Interviewer: The target is a DUF5640 domain-containing protein from Lentilactobacillus hilgardii, possibly just one domain of it: MTLLKPGIITTAVFSFALFSGSTVLAKDTALKPIPSTLRGTWKGSYTTTDAGYSFTLTVSKYRLTQNGINFNMQSDRNSKSSTGFIMSNKPNKKGYWKFTLTVSHDKMYLKRTKKNGKTALIRYSYDTHQKPVVQYLYK

The starting design is an 82-residue minibinder: LDGLSPEQREEVLRPIRTIVIREFSAFQKFVQESRKLIERARQAAKRLGASQEVFDLIDEVQRQLVLRYLKFQRFIFYVMHQ

Folding the sequences together gives this model.
């Protein structure tokens, strides 16, 4: 089982890492932390005169939280975790870090930037149904 | 929507956006409660020494919940960016 809840994740990761061989498995279980420039709680809102929708993204060292749903970093893109993601090894040429959800293979690109003089997180997301959406999120 | 002024576009889209936002708000609450029930099911299965097939069922329910949440979230973004 690769689903990583706090108690279950700790036990499963510990057991998996110790039983599969030290050198190769240790490299396979090493997680690269999300860059500190992306970390924080970032917010965006979408309103009409009749209703509003808020989007909150909290970025920590190994976790993304989208509107209260935690996604935990995985070491393996074939993870069966329904709430997992993997991160690219480096930013692309435009400075975006790529995140791929293990459940859906949906992709999200994040970059810290400035918009109208304010620090922002630009979030670029893609699905196969529609053109990518670009969001600017603020602390 | 391409031939409409910003004001005409708002008039057409506002009721649609209102429906989608209200439905997503109800769905968000459903997701939060369902996560609690999934965890209760895991705890019960562990306590009762249930087979791996039971844990696999619980995992599949959670996977389907997360997928539906992500699809709905993308749909609200689509509607809000029209």
């Amino acid at each position: 089982m690769t689903l990583l809840k706090p108690g279950i994740i700790t036990t499963a990761v510990f057991s998996f890492a110790l039983f599969s061989g030290s050198t190769v498995l240790a490299k396979d279980t090493a997680l690269k932390p999300i860059p500190s420039t992306l970390r924080g709680t970032w917010k965006g809102s979408y309103t009409t005169t009749d209703a509003g929708y808020s989007f909150t993204l909290t970025v920590s060292k190994y976790r993304l939280t989208q509107n209260g749903i935690n996604f935990n970093m995985q070491s393996d893109r074939n993870s069966k975790s329904s709430t997992g993601f993997i991160m690219s090894n480096k930013p692309n040429k435009k400075g975006y870090w790529k995140f791929t959800l293990t459940v859906s293979h949906d992709k999200m690109y994040l970059k810290r930037t400035k918009k109208n003089g304010k620090t922002a997180l630009i979030r670029y997301s893609y699905d196969t149904h529609q053109k990518p959406v670009v969001q600017y999120l603020y602390k | 929507l391409d031939g409409l002024s910003p004001e005409q576009r708002e008039e057409v889209l506002r009721p649609i956006r209102t429906i989608v936002i209200r439905e997503f708000s109800a769905f968000q609450k459903f997701v939060q409660e369902s996560r609690k029930l999934i965890e209760r099911a895991r705890q019960a299965a562990k306590r009762l020494g249930a087979s791996q097939e039971v844990f696999d069922l619980i995992d599949e329910v959670q996977r389907q919940l997360v997928l539906r949440y992500l699809k709905f979230q993308r749909f609200i973004f689509y509607v809000m960016h029209q």

Where does it sit?

Designer: Across the target's strands and adjoining loops. The site includes aromatic Y46, Y53, F55 and F71, aliphatic I69, L101 and V103, and acidic D106 and D127. The binder's second helix makes most of the contacts, while its first lies along target T48 to Y53. All structures and binding effects here are computed, not measured. Each variant is compared with the parent sequence, meaning the best design so far.

Interviewer: Does the Q32→F variant bind less or more avidly than the start?

Designer: About equally, by prediction. Binder Q32, in the first helix, has no stable contact, while phenylalanine rests against target G68 and I69. That added hydrophobic contact brings no clear benefit, so glutamine stays.

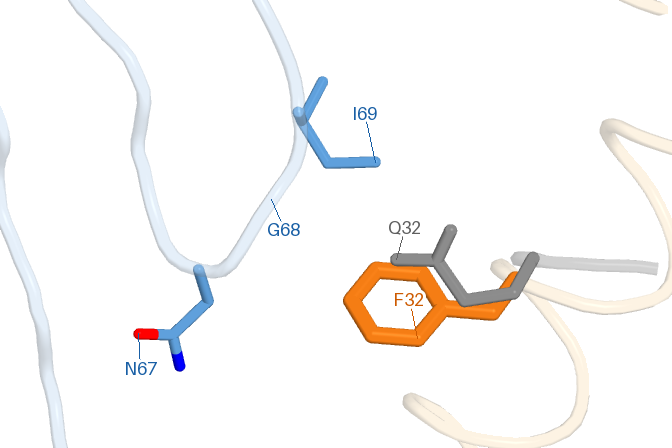
Q32→F beside target N67, G68 and I69, with the old side chain gray, the new one orange and target residues blue. Dashes in these pictures mark polar contacts in a single prediction; the description keeps to bonds found in a majority of the models.

Interviewer: Does H81→N improve affinity?

Designer: No, predicted affinity is steady. Near the end of the second helix, histidine lies against target Y46 and V133, whereas asparagine only grazes V133 and V134. The ring seems dispensable, but the edit is not kept.

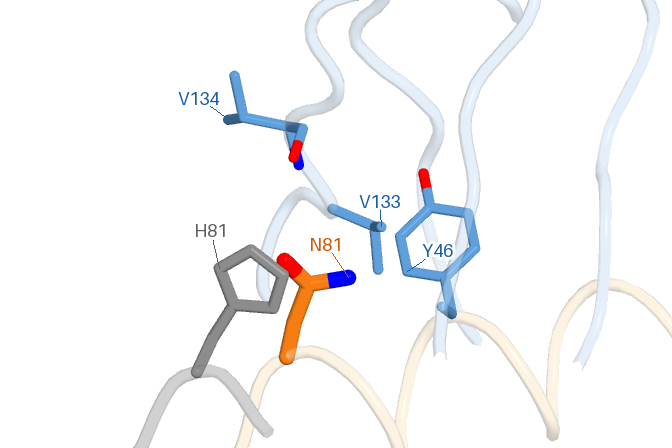
H81→N with target Y46, V133 and V134.

Interviewer: Is R74→K worth synthesizing for tighter binding?

Designer: Likely so: predicted binding is far better, and this becomes the parent sequence. In the second helix, arginine forms salt bridges with target D106 and D127. Lysine keeps the D106 bridge, touches D127 and T128, and gains a hydrogen bond between its backbone and that of T128.

The binder also shifts. Its Y78 meets target D127 and T128, and its Q73 hydrogen-bonds to target Y53, though its F77 leaves Y53. The shorter cation may let the helix settle closer to this loop while still pairing with an acid.

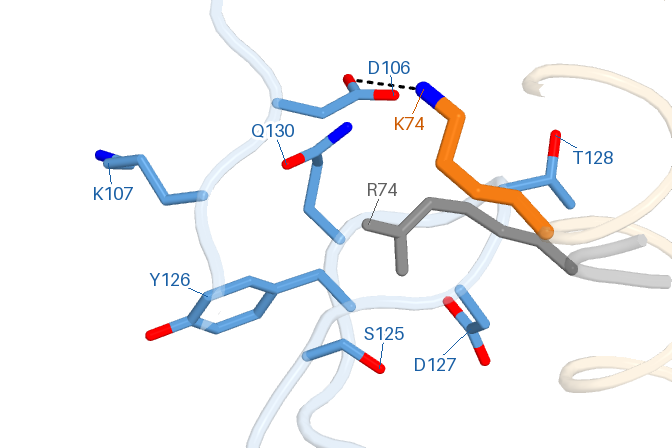
R74→K with target residues including D106, D127 and T128.

Interviewer: In what direction, if any, does Q62→E move binding?

Designer: It stays put in the prediction. Glutamine in the second helix hydrogen-bonds to target S82, and glutamate simply rests against it. Binder H81 gains a hydrogen bond to target Y46, perhaps offsetting the loss. Q62 remains.

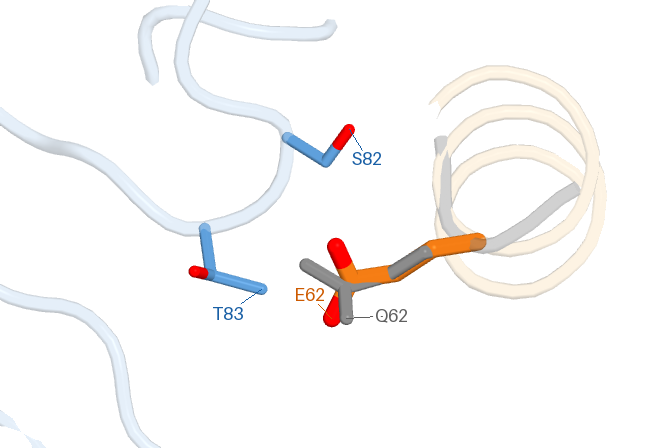
Q62→E near target S82 and T83, with the old binder laid onto the new pose.

Interviewer: Assume K74→A is introduced. Is binding predicted to drop?

Designer: Yes, it is predicted to drop, so lysine stays. Alanine loses the salt bridge to target D106 and the backbone bond to T128, and only skims D127. The binder shifts, pulling its Y78 off that loop, and new contacts from its Q32, L70 and F77 do not compensate. Being smaller than arginine is apparently not enough: lysine's charge and reach probably matter.

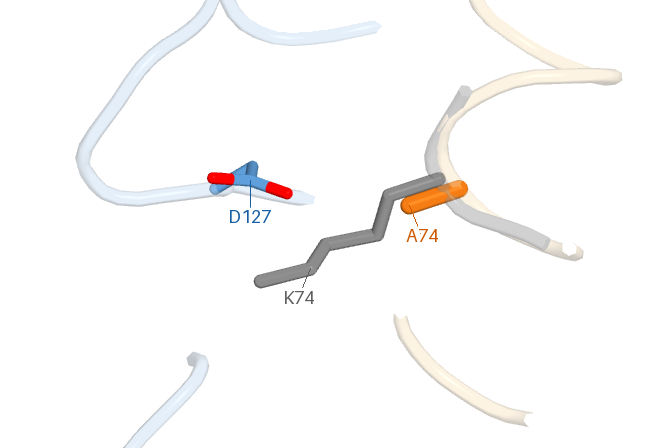
K74→A near target D127, with the old binder laid onto the new pose.

Interviewer: Imagine a variant differing only by E53→R. How does its affinity compare?

Designer: Its computed affinity is comparable. This position in the binder's second helix makes no lasting target contact with either side chain, which may be why reversing the charge matters little. Glutamate is retained.

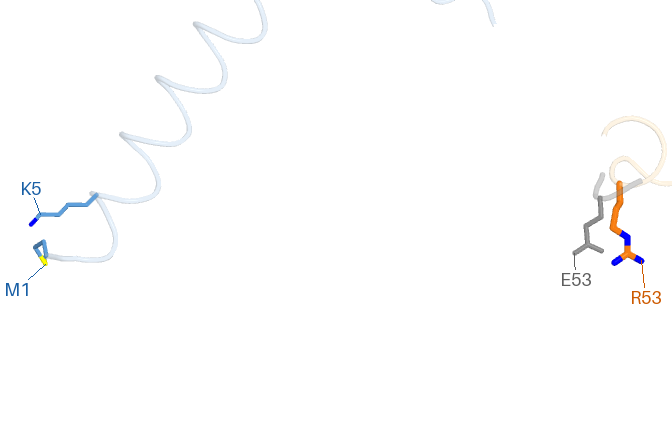
E53→R with target M1 and K5.

Interviewer: Does R14→D bind less or more avidly than the parent sequence?

Designer: More avidly, as modelled, and the edit is carried forward. Arginine in the first helix only brushes target T48 and T49. Aspartate sits against T48 and hydrogen-bonds to both the backbone and side chain of T49. A short hydrogen-bond acceptor seems to suit the donors on this loop. Binder R35 also gains a bond to the backbone of target G68.

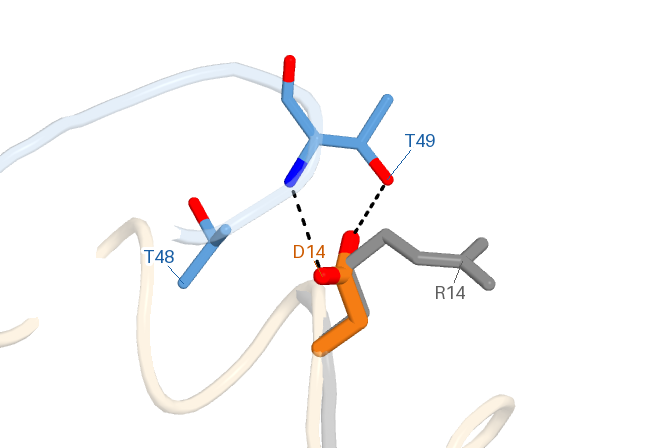
R14→D near target T48 and T49, with the old binder laid onto the new pose.

Interviewer: Does affinity improve with Q28→E?

Designer: No, it is expected to hold steady. Glutamine in the first helix lightly touches target Y53 and N67, while glutamate hydrogen-bonds to N67. The cost of taking a charge partly out of water may cancel that gain. Q28 stays.

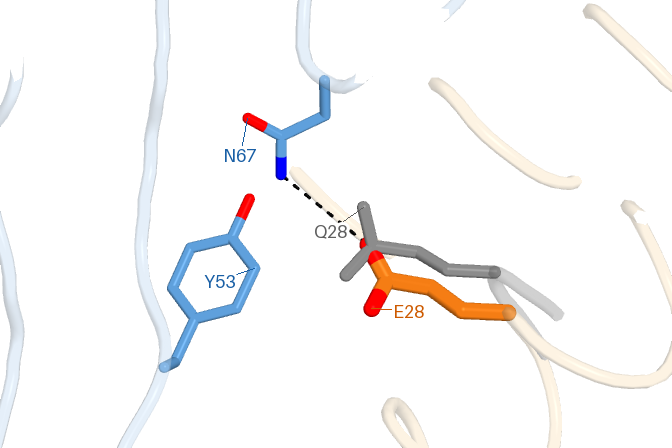
Q28→E with target Y53 and N67.

Interviewer: If I want tighter binding, is R17→Y worth making?

Designer: No, it is predicted to bind worse, so arginine remains. Tyrosine in the first helix makes fuller contact with target T48, which arginine hardly reaches, but binder F77 and H81 both lose their packing against target Y46. Accommodating the ring may cost more valuable contacts elsewhere.

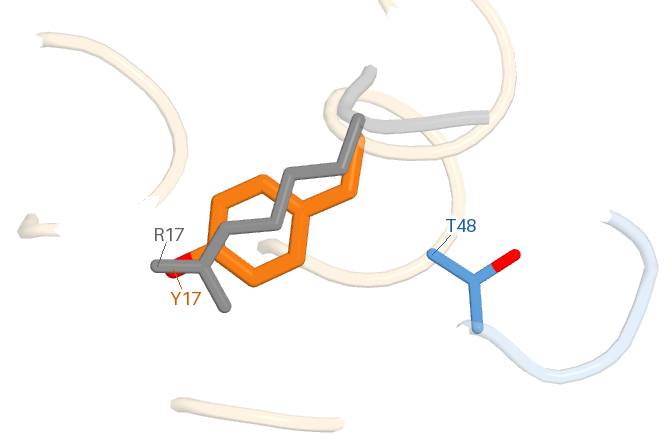
R17→Y with target T48.

Interviewer: Which way, if any, does I76→F move binding?

Designer: Upward in the prediction, and it joins the parent sequence. Isoleucine in the second helix contacts target Y53, while phenylalanine spans Y46 and Y53. Binder I21 also reaches Y46, and binder Q28 packs against and hydrogen-bonds to Y53. The larger ring plausibly fills this aromatic patch better, although binder R35 loses its bond to target G68 and binder Q73 leaves target F55.

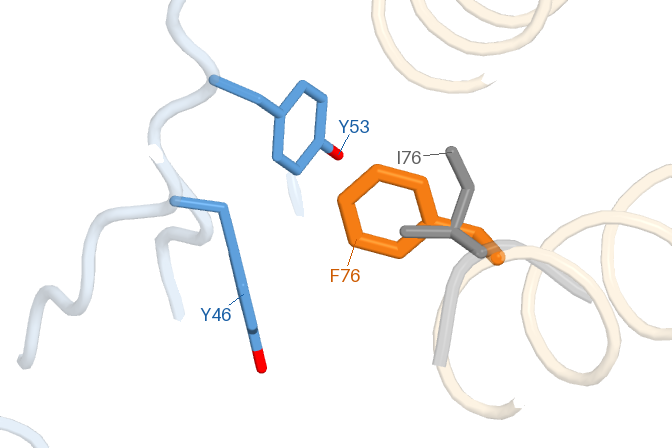
I76→F with target Y46 and Y53.

Interviewer: With V66→L, is binding predicted to drop?

Designer: No, it is predicted to stay level. Valine in the second helix loosely touches target F71, S82, T83 and V103, while leucine lies against I69 and S82. Either aliphatic side chain seems adequate, and valine is kept.

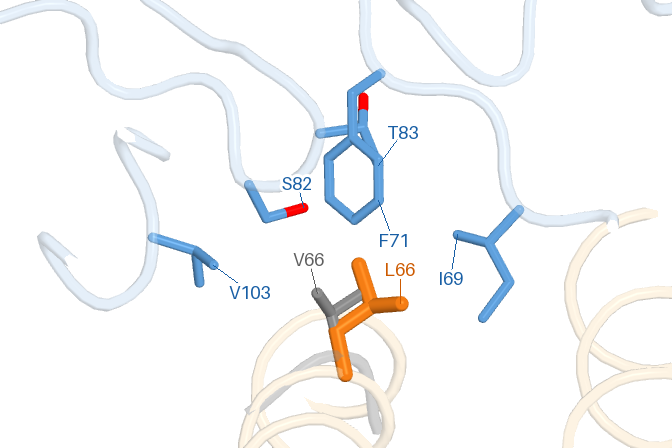
V66→L among target I69, F71, S82, T83 and V103.

Interviewer: How does affinity compare if only M80→V changes?

Designer: Modelled affinity is roughly unchanged. Both side chains contact target Y46 from the end of the second helix, suggesting that a smaller hydrophobic group can do the same job. Methionine stays.

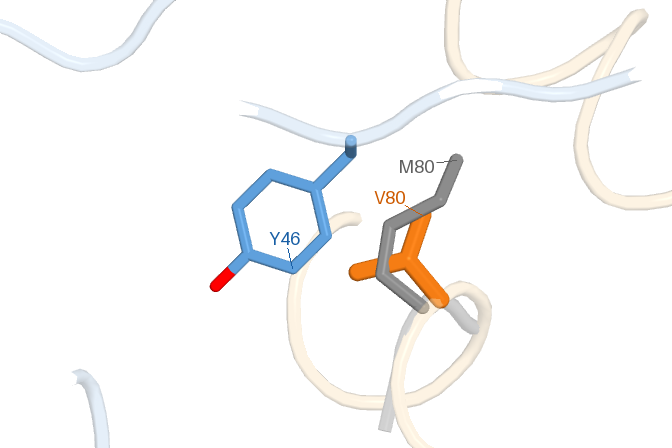
M80→V with target Y46.

Interviewer: Is the Q62→Y variant a less or more avid binder?

Designer: About equally avid, by prediction. In the current parent sequence, glutamine hydrogen-bonds to target S20 and S82. Tyrosine trades those bonds for packing against T83, and binder R35 regains its bond to target G68. As with glutamate, different contacts give a similar result, so Q62 remains.

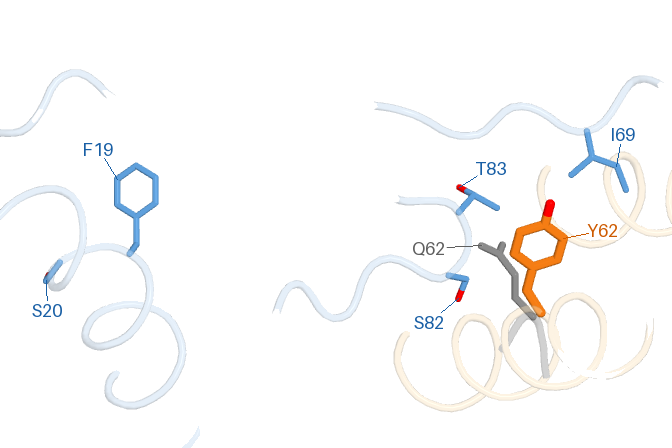
Q62→Y with target residues including S20, S82 and T83.

Interviewer: Does R22→L improve affinity?

Designer: No, computed affinity is steady. Arginine in the first helix hydrogen-bonds to the backbone of target D50, whereas leucine leans on A51. The exchange of polar for nonpolar contact looks even, and arginine is retained.

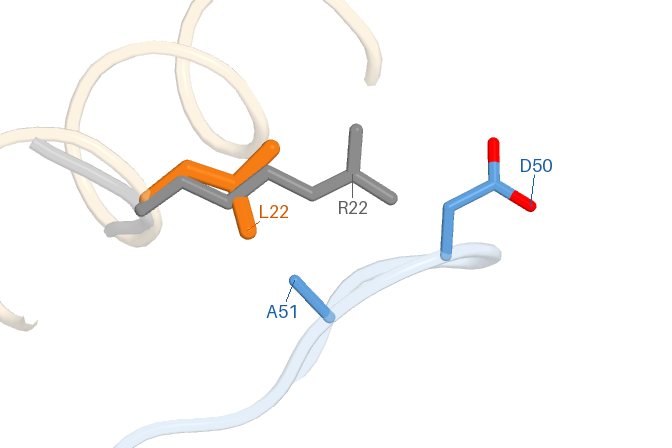
R22→L with target D50 and A51.

Interviewer: Does F75→D merit synthesis for tighter binding?

Designer: Probably not, as predicted binding looks unchanged. Phenylalanine in the second helix just grazes target T128, while aspartate sits against it and forms a hydrogen bond. Those contacts do not explain the lack of a gain. F75 stays.

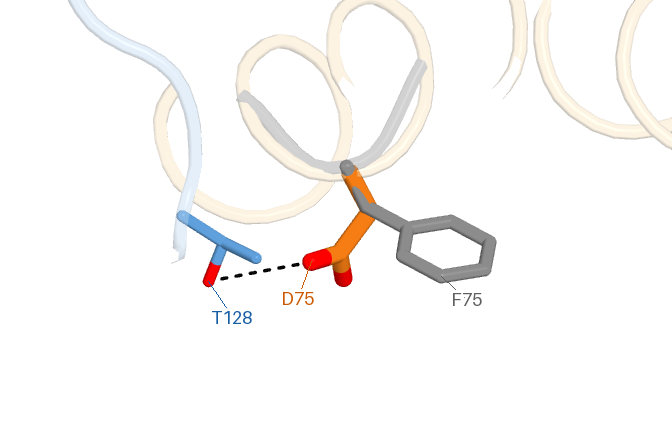
F75→D with target T128.

Interviewer: In what direction, if any, does R35→L take binding?

Designer: Upward, as modelled, and the edit is kept. Arginine in the first helix rests against target F19. Leucine instead meets target I69, and binder V31 and Q32 join it there. An aliphatic side chain probably helps this stretch of helix close around the hydrophobic isoleucine.

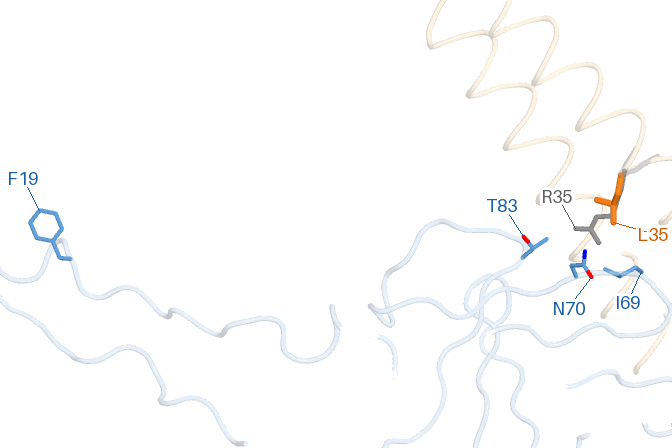
R35→L with target F19, I69, N70 and T83.

Interviewer: Which variant ranks best overall?

Designer: The one carrying R14→D/R35→L/R74→K/I76→F. It is predicted to bind far better than the start, with a confidently modelled interface. Its sequence is: LDGLSPEQREEVLDPIRTIVIREFSAFQKFVQESLKLIERARQAAKRLGASQEVFDLIDEVQRQLVLRYLKFQKFFFYVMHQ

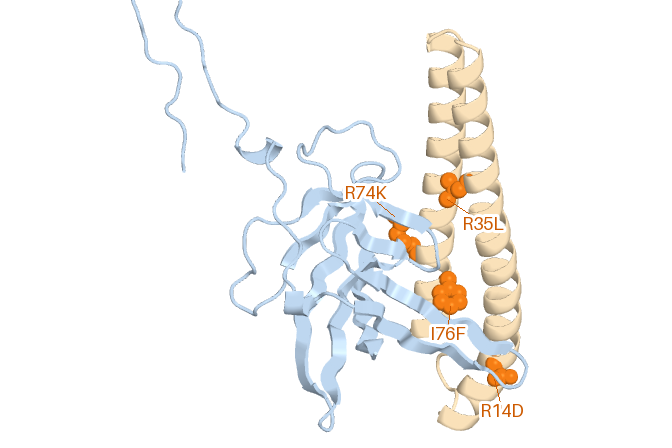
The whole final complex, with the target pale blue, the binder pale orange and the side chains that differ from the start as orange spheres.

Interviewer: What does this target want from a binder?

Designer: The predictions favor lysine at binder position 74 above all, paired with target D106 and lying close to T128. They also favor phenylalanine at 76 across target Y46 and Y53, a short acceptor such as aspartate at 14 beside target T49, and leucine at 35 against target I69. Around these, binder I21, F24 and F77 cover the aromatic patch, L67 and L70 meet target V103 and L101, and Y78 lies along the target's T128 loop, though no edit tests those residues.

The predictions disfavor alanine or arginine at binder position 74, and tyrosine at 17, which appears to disturb packing on target Y46. Binder positions 22, 28, 32, 53, 62, 66, 75, 80 and 81 tolerate the edits tried without benefit. An extra local contact is often not enough: the favored edits each come with new contacts elsewhere along the binder.